# Fitting a helical minibinder to an acyl carrier protein

How do you hold on to a greasy patch that is bordered by negative charge? That is the problem posed by this site on an acyl carrier protein from Methylobacterium. A partner has to cover exposed hydrocarbon while accommodating glutamates that are costly to strip of water.

Here is the target: MTPPTSTSSRSDRGAVEAAARATFARLVETWGRPDLENPGPEDDVYERLDSFAVVELLLETESEIERTVGRYVPLANESILDSTKSPLRRFQGWIDYVAETVEHG

And here is our 70-residue starting binder: SSSMSREEREAEFRERLRELLKEAKEAMRSGASEEAKKEIREKAEELMRKYSDLDGPILILARMMLEFLR

In silico complex, binder last:
């Protein structure tokens, strides 16, 4: 009996998602934006952050991910500022974007 | 002299950009003057020139700041 191709596809996805959520929560406090606390998965964050906040979110998330997974994974992508395609249009979309970028980066 | 590895240069760029972002946010909170915006723009442009050899995704962060300060 020959098993199928043995590949390891495990990632630190849970830890990465937790890091992204914790980073966002910390930044909300720093920004003084209680309106952004505990966003629901379908909440549109894109409309509520200015470009400086988006850059700060990217930098701080990259830093926390590097601490979590032990390597630098760039998160910047022009799509993030796209008004229709941005992963920030849904909070869960942002969390998924970070996790998927780490998995494939 | 540039004896640093690419990874070290990327980390250096991110640290300097983080510092510049803090400066920019503080200026905007205090009602940024045109002079303050110009100074921050010039620092961002200098940073991009100094690190122009890095990969495009990393430089996107600085470009995003420049678009906001236009």
């Amino acid at each position: 009996m020959t098993p199928p191709t043995s590949t390891s596809s495990r990632s630190d996805r849970g830890a990465v998602e937790a890091a992204a959520r914790a980073t966002f929560a910390r930044l909300v406090e720093t920004w003084g934006r209680p309106d952004l606390e505990n966003p629901g998965p379908e909440d549109d964050v894109y409309e509520r952050l200015d470009s400086f906040a988006v850059v700060e979110l990217l930098l701080e998330t990259e830093s926390e991910i590097e601490r979590t997974v032990g390597r630098y994974v760039p998160l910047a992508n022009e799509s993030i500022l796209d008004s229709t395609k941005s992963p920030l249009r849904r909070f869960q979309g942002w969390i998924d974007y970070v996790a998927e970028t780490v998995e494939h980066g | 002299s540039s004896s640093m590895s690419r990874e070290e240069r990327e980390a250096e760029f991110r640290e300097r950009l983080r510092e510049l972002l803090k400066e920019a946010k503080e200026a905007m909170r205090s009602g940024a003057s045109e002079e303050a915006k110009k100074e921050i723009r010039e620092k961002a442009e200098e940073l991009m020139r100094k690190y122009s050899d890095l990969d495009g995704p990393i430089l996107i962060l600085a470009r995003m700041m420049l678009e906001f300060l236009r």

All structures and binding effects here come from computation, and none has been checked by experiment.

The binder's first helix lies against target F52, V55 and L59, with basic side chains reaching target E56, E60 and E66. Its third helix shares that hydrophobic patch and extends to target A76, E78 and L81. At each step we mutate the binder and compare it with the baseline, our best design so far.

## Step 1: A to L at position 24, K to Y at 25, M to V at 65

Predicted affinity decreases, so we keep the starting design. All three original residues touch target F52, and binder K25 also forms a salt bridge with target E56. Tyrosine cannot supply that charge, but the variant has no reliable pose, so we cannot tell which mutation matters.

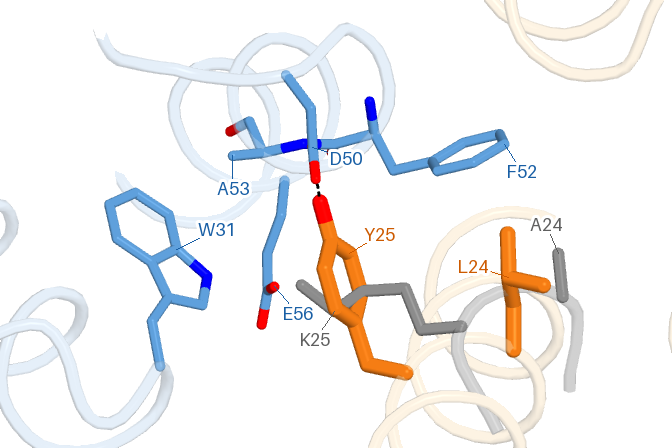
K to Y at 25 and A to L at 24 near target F52 and E56, with old side chains gray, new ones orange and target residues blue. Each close-up shows one of several predicted models, with close polar atoms joined by dashes; only those that persist from model to model count as bonds in the text.

## Step 2: R to E at position 14, L to N at 17, K to M at 25

This combination is computed to be strongly unfavorable and is dropped. Binder L17 has no stable contact to lose, but R14 and K25 pair with target E66 and E56. Reversing one charge and erasing the other plausibly suits this acidic surface poorly, though the new binding geometry is uncertain.

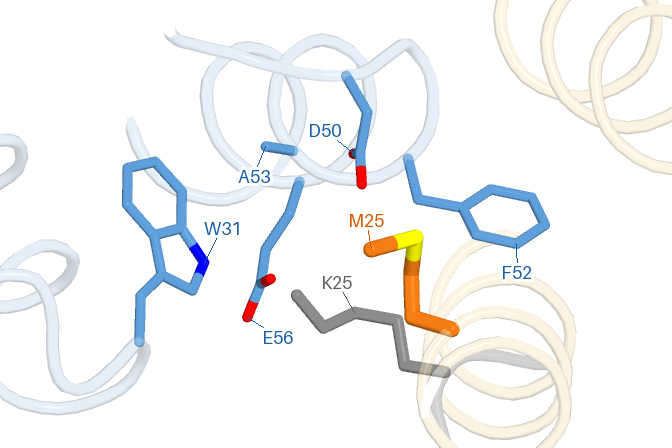
K to M at 25, overlaid on the earlier pose, near target F52 and E56.

## Step 3: R to L at position 14, L to F at 61

The modelled interface deteriorates sharply, and the baseline stands. Leucine at 14 gives up the salt bridge, while position 61, nestled against target L58, L59 and A76, gains bulk. Again there is no dependable pose to help separate the effects.

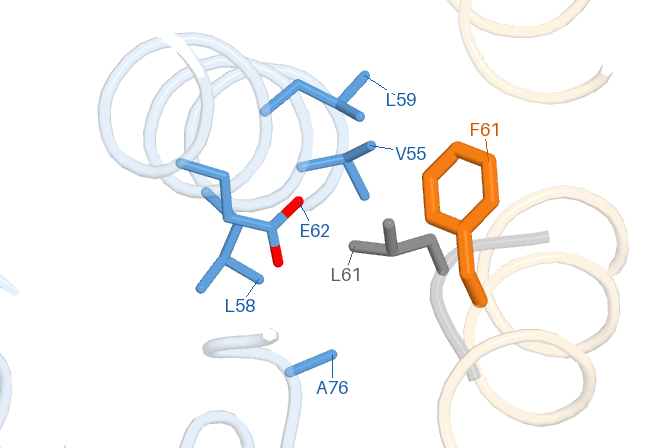
L to F at 61, overlaid on the earlier pose, near target L58, L59 and A76.

## Step 4: R to K at position 18, L to I at 21, A to H at 24

Predicted affinity increases, and this becomes our baseline. Binder K18 only grazes target L59 and S63, giving up arginine's backbone hydrogen bond to L59 and salt bridge to E60. Binder I21 keeps target V55 and E56 but leaves F52, which the larger H24 still touches.

Elsewhere, binder L17, I40 and M64 pick up target L59, F52 and I80, respectively. Better overall packing may outweigh the lost polar contacts, but no single mutation can take the credit.

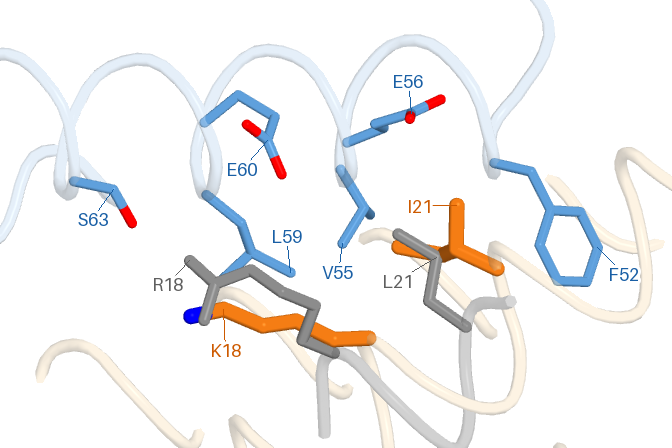
L to I at 21 and R to K at 18 beside target V55, E56, L59 and S63.

## Step 5: K to R at position 25

Here predicted affinity increases substantially, and we carry the arginine forward. Both side chains form a salt bridge with target E56, but arginine also rests against target T30. Its longer reach and broad guanidinium group probably let it serve both neighbors. The third helix adjusts too, bringing binder P57 and I58 against target A76 as I60 leaves it.

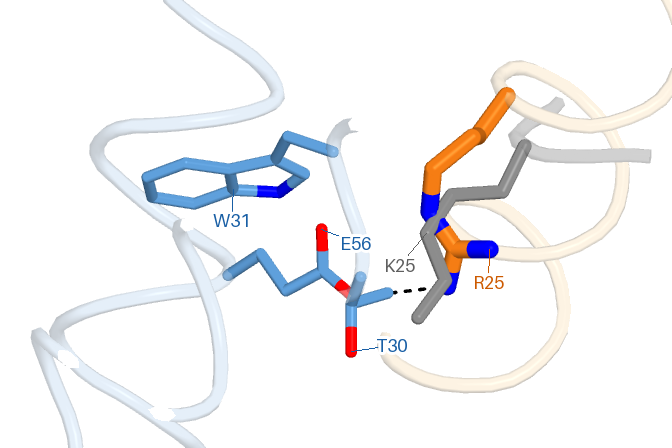
K to R at 25 with target T30, W31 and E56.

## Step 6: L to I at position 20, I to P at 60

The modelled interface improves, and both mutations join the baseline. Position 20 goes from no lasting contact to brushing target F52, while proline keeps position 60 against target E78. Proline often disrupts helices, but this one sits near the start of the third helix, where it is more easily accommodated.

Binder L61 trades target N77 and E78 for V55, while binder L66 and F68 gain target F52 and L81. That extra hydrophobic contact may explain the pair's benefit.

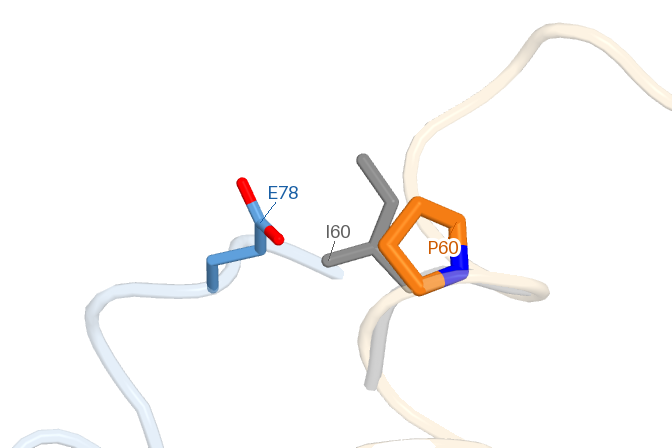
I to P at 60 beside target E78.

## Step 7: I to M at position 58

Predicted affinity is essentially unchanged, so isoleucine stays. The flexible methionine keeps the contact with target A76 and also reaches L59. Notice that an added contact need not bring a gain.

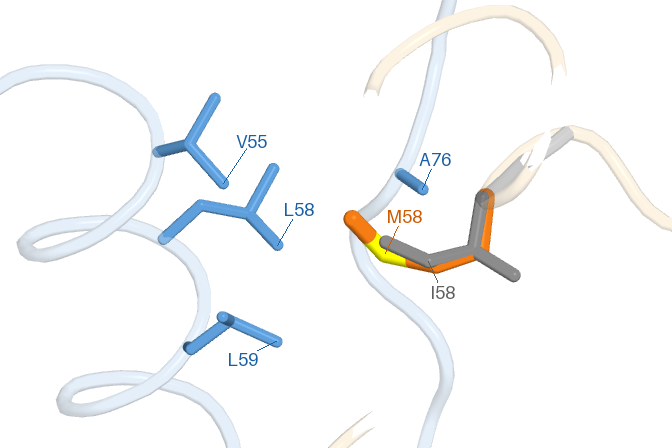
I to M at 58 near target L59 and A76.

## Step 8: L to Q at position 17, I to H at 58, L to F at 61

These mutations are computed to be highly unfavorable, and we discard them. Binder Q17 still touches target L59, now with a polar side chain. Binder H58 keeps target A76 and adds a hydrogen bond to E62, while F61 extends leucine's contacts to target L58, N77 and I80.

Meanwhile, binder R14 and M65 lose hydrogen bonds to target Y72 and S51. Those losses, or polar groups against hydrophobic surface, could account for the result.

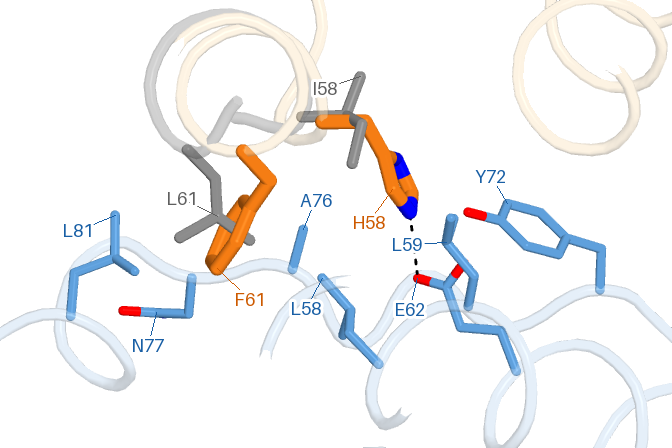
L to F at 61 and I to H at 58 among target L58, E62, A76 and L81.

## Step 9: R to I at position 14, P to H at 60, F to H at 68

The modelled interface deteriorates, so the baseline holds. By now binder R14 lies along target L59 and Y72, hydrogen-bonds to Y72 and forms a salt bridge with E62. Isoleucine manages only faint contact with L59 and Y72. Binder H68 loses target L81 and just skims S51. Binder H60 gains a hydrogen bond to target E78, apparently too little to compensate.

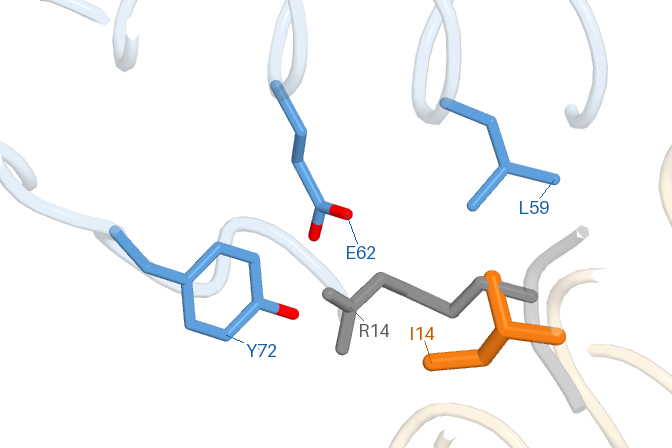
R to I at 14 near target L59, E62 and Y72.

## Step 10: S to N at position 1

This mutation is computed to be neutral and is not kept. Neither residue at the binder's amino terminus engages the target consistently.

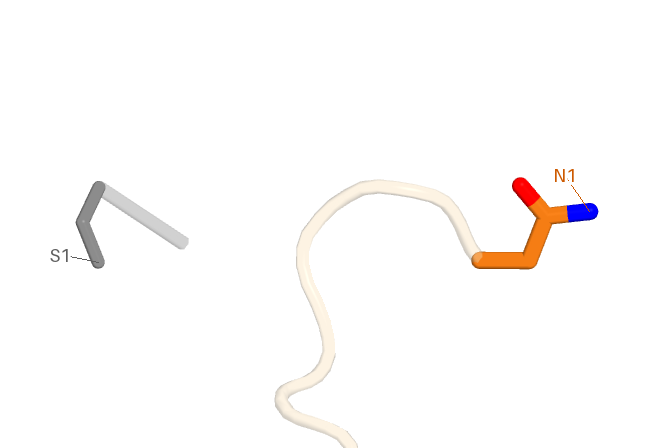
S to N at 1, with the old binder overlaid on the new pose and no target residue close enough to draw.

## Step 11: L to F at position 61, F to D at 68

Predicted affinity hardly moves, and we stay with the baseline. Binder F61 gives up target V55 but adds V54, L58, N77 and I80. Binder D68 leaves target L81, hydrogen-bonds to S51 and touches F52. So phenylalanine can fit at 61, at least in this pairing, which cautions us against blaming it alone for steps 3 and 8.

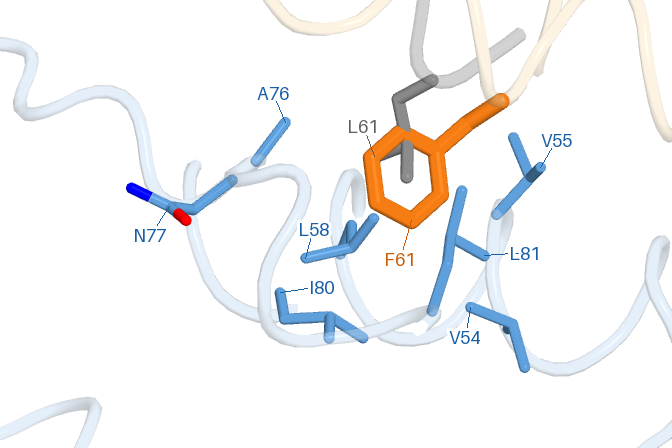
L to F at 61 among target V54, L58, A76, I80 and L81.

## Step 12: R to Y at position 29

The modelled interface is about as good as before, so arginine remains. It hydrogen-bonds to the backbone of target T30, and tyrosine extends that bonding to W31 and G32. At this edge, such bonds may simply replace bonds to water.

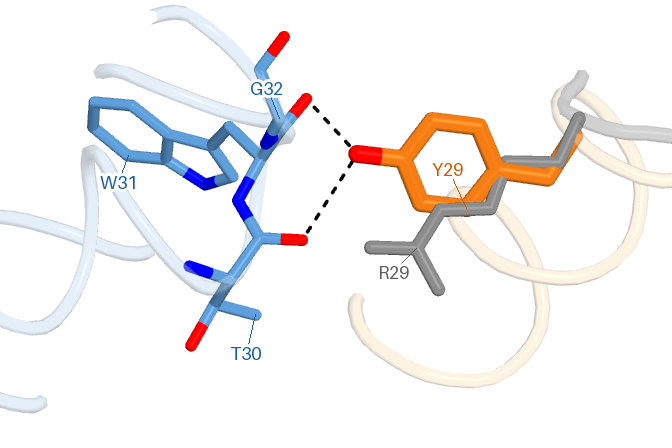
R to Y at 29 beside target T30, W31 and G32.

## Step 13: K to R at position 18, E to A at 19, E to A at 67

Together these are computed to make little difference, and none is retained. Arginine at 18 stays against target L59, exchanging lysine's hydrogen bond to S63 for one to the L59 backbone and a salt bridge with E60. Either basic residue seems workable. Positions 19 and 67 have no persistent target contact before or after.

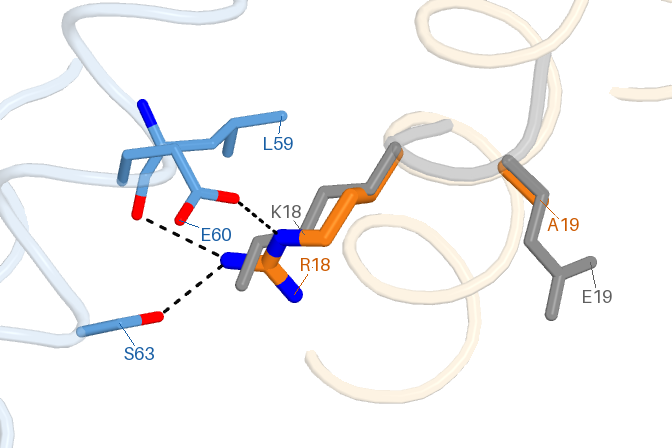
K to R at 18 and E to A at 19, with target L59, E60 and S63.

## Step 14: K to L at position 18, R to K at 25, L to E at 61

Predicted affinity decreases steeply, and the baseline is kept. Binder L18 retains target L59 but cannot hydrogen-bond to S63. Binder K25 keeps its salt bridge but loses target T30, undoing step 5. Binder E61 loses target V55 and L81 and puts a negative charge near target E62. Repulsion and poorer packing probably both contribute.

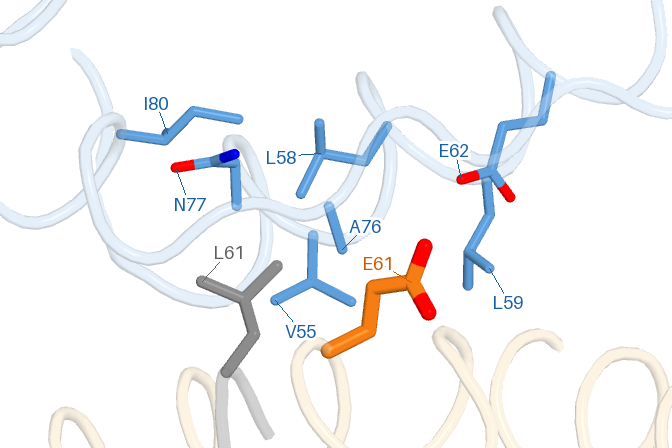
L to E at 61 near target V55, E62 and A76.

## Step 15: P to S at position 57

The modelled interface deteriorates severely, so proline stays. Both residues touch target A76, and that contact does not explain the result. Farther along, binder M64, M65 and L66 lose packing with target E78, S51 and F52, although other contacts form. Proline's rigidity may help set the position of the third helix.

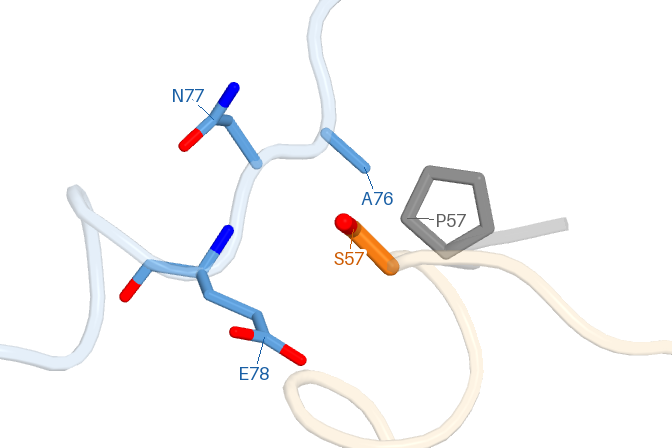
P to S at 57 beside target A76, N77 and E78.

## Step 16: I to V at position 20, I to E at 58, L to F at 61

This set is computed to be very unfavorable and is set aside. The shorter binder V20 loses its light touch on target F52. Binder E58 leaves target A76 and hydrogen-bonds to Y72, but sits near the like-charged E62. Binder F61 again broadens its contacts, and the hydrogen bonds lost in step 8 disappear again. Since F61 is tolerated in step 11, the acid at 58 is a reasonable suspect.

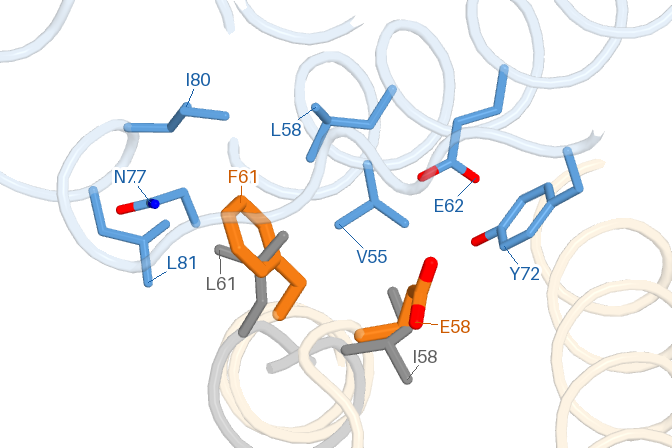
L to F at 61 and I to E at 58 near target L58, E62, Y72 and L81.

## What this target asks of a binder

The best design is the one from step 6, which carries the mutations of steps 4, 5 and 6: SSSMSREEREAEFRERLKEIIKEHREAMRSGASEEAKKEIREKAEELMRKYSDLDGPILPLARMMLEFLR

Its predicted affinity is far higher than the starting design's, and its interface is modelled with confidence.

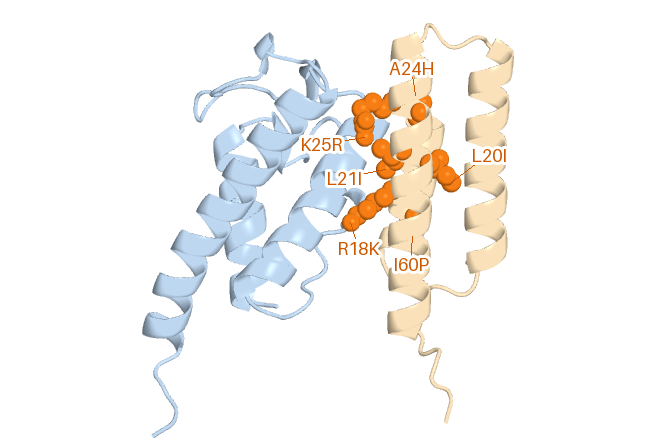
The final complex, with the target pale blue, the binder pale orange and side chains that differ from the start as orange spheres.

The predictions favor a hydrophobic center, with binder L17, I21, L61, M64, M65, L66 and L69 covering target F52, V55, L59 and L81, and H24 also against F52. Around it they favor basic side chains: arginine at 25 for target E56 and T30, arginine at 14 for E62 and Y72, and lysine or arginine at 18.

Near target A76, they favor proline at binder position 57 and a nonpolar residue at 58, with proline also fitting at 60. The evidence is cleanest for R25 and P57, each tested alone. Positions 29 and 68 look more forgiving. The modelled results argue against stripping the positive charge from 14 or 25, or placing acids at 58 or 61 near target E62, though those changes were only tried in combinations.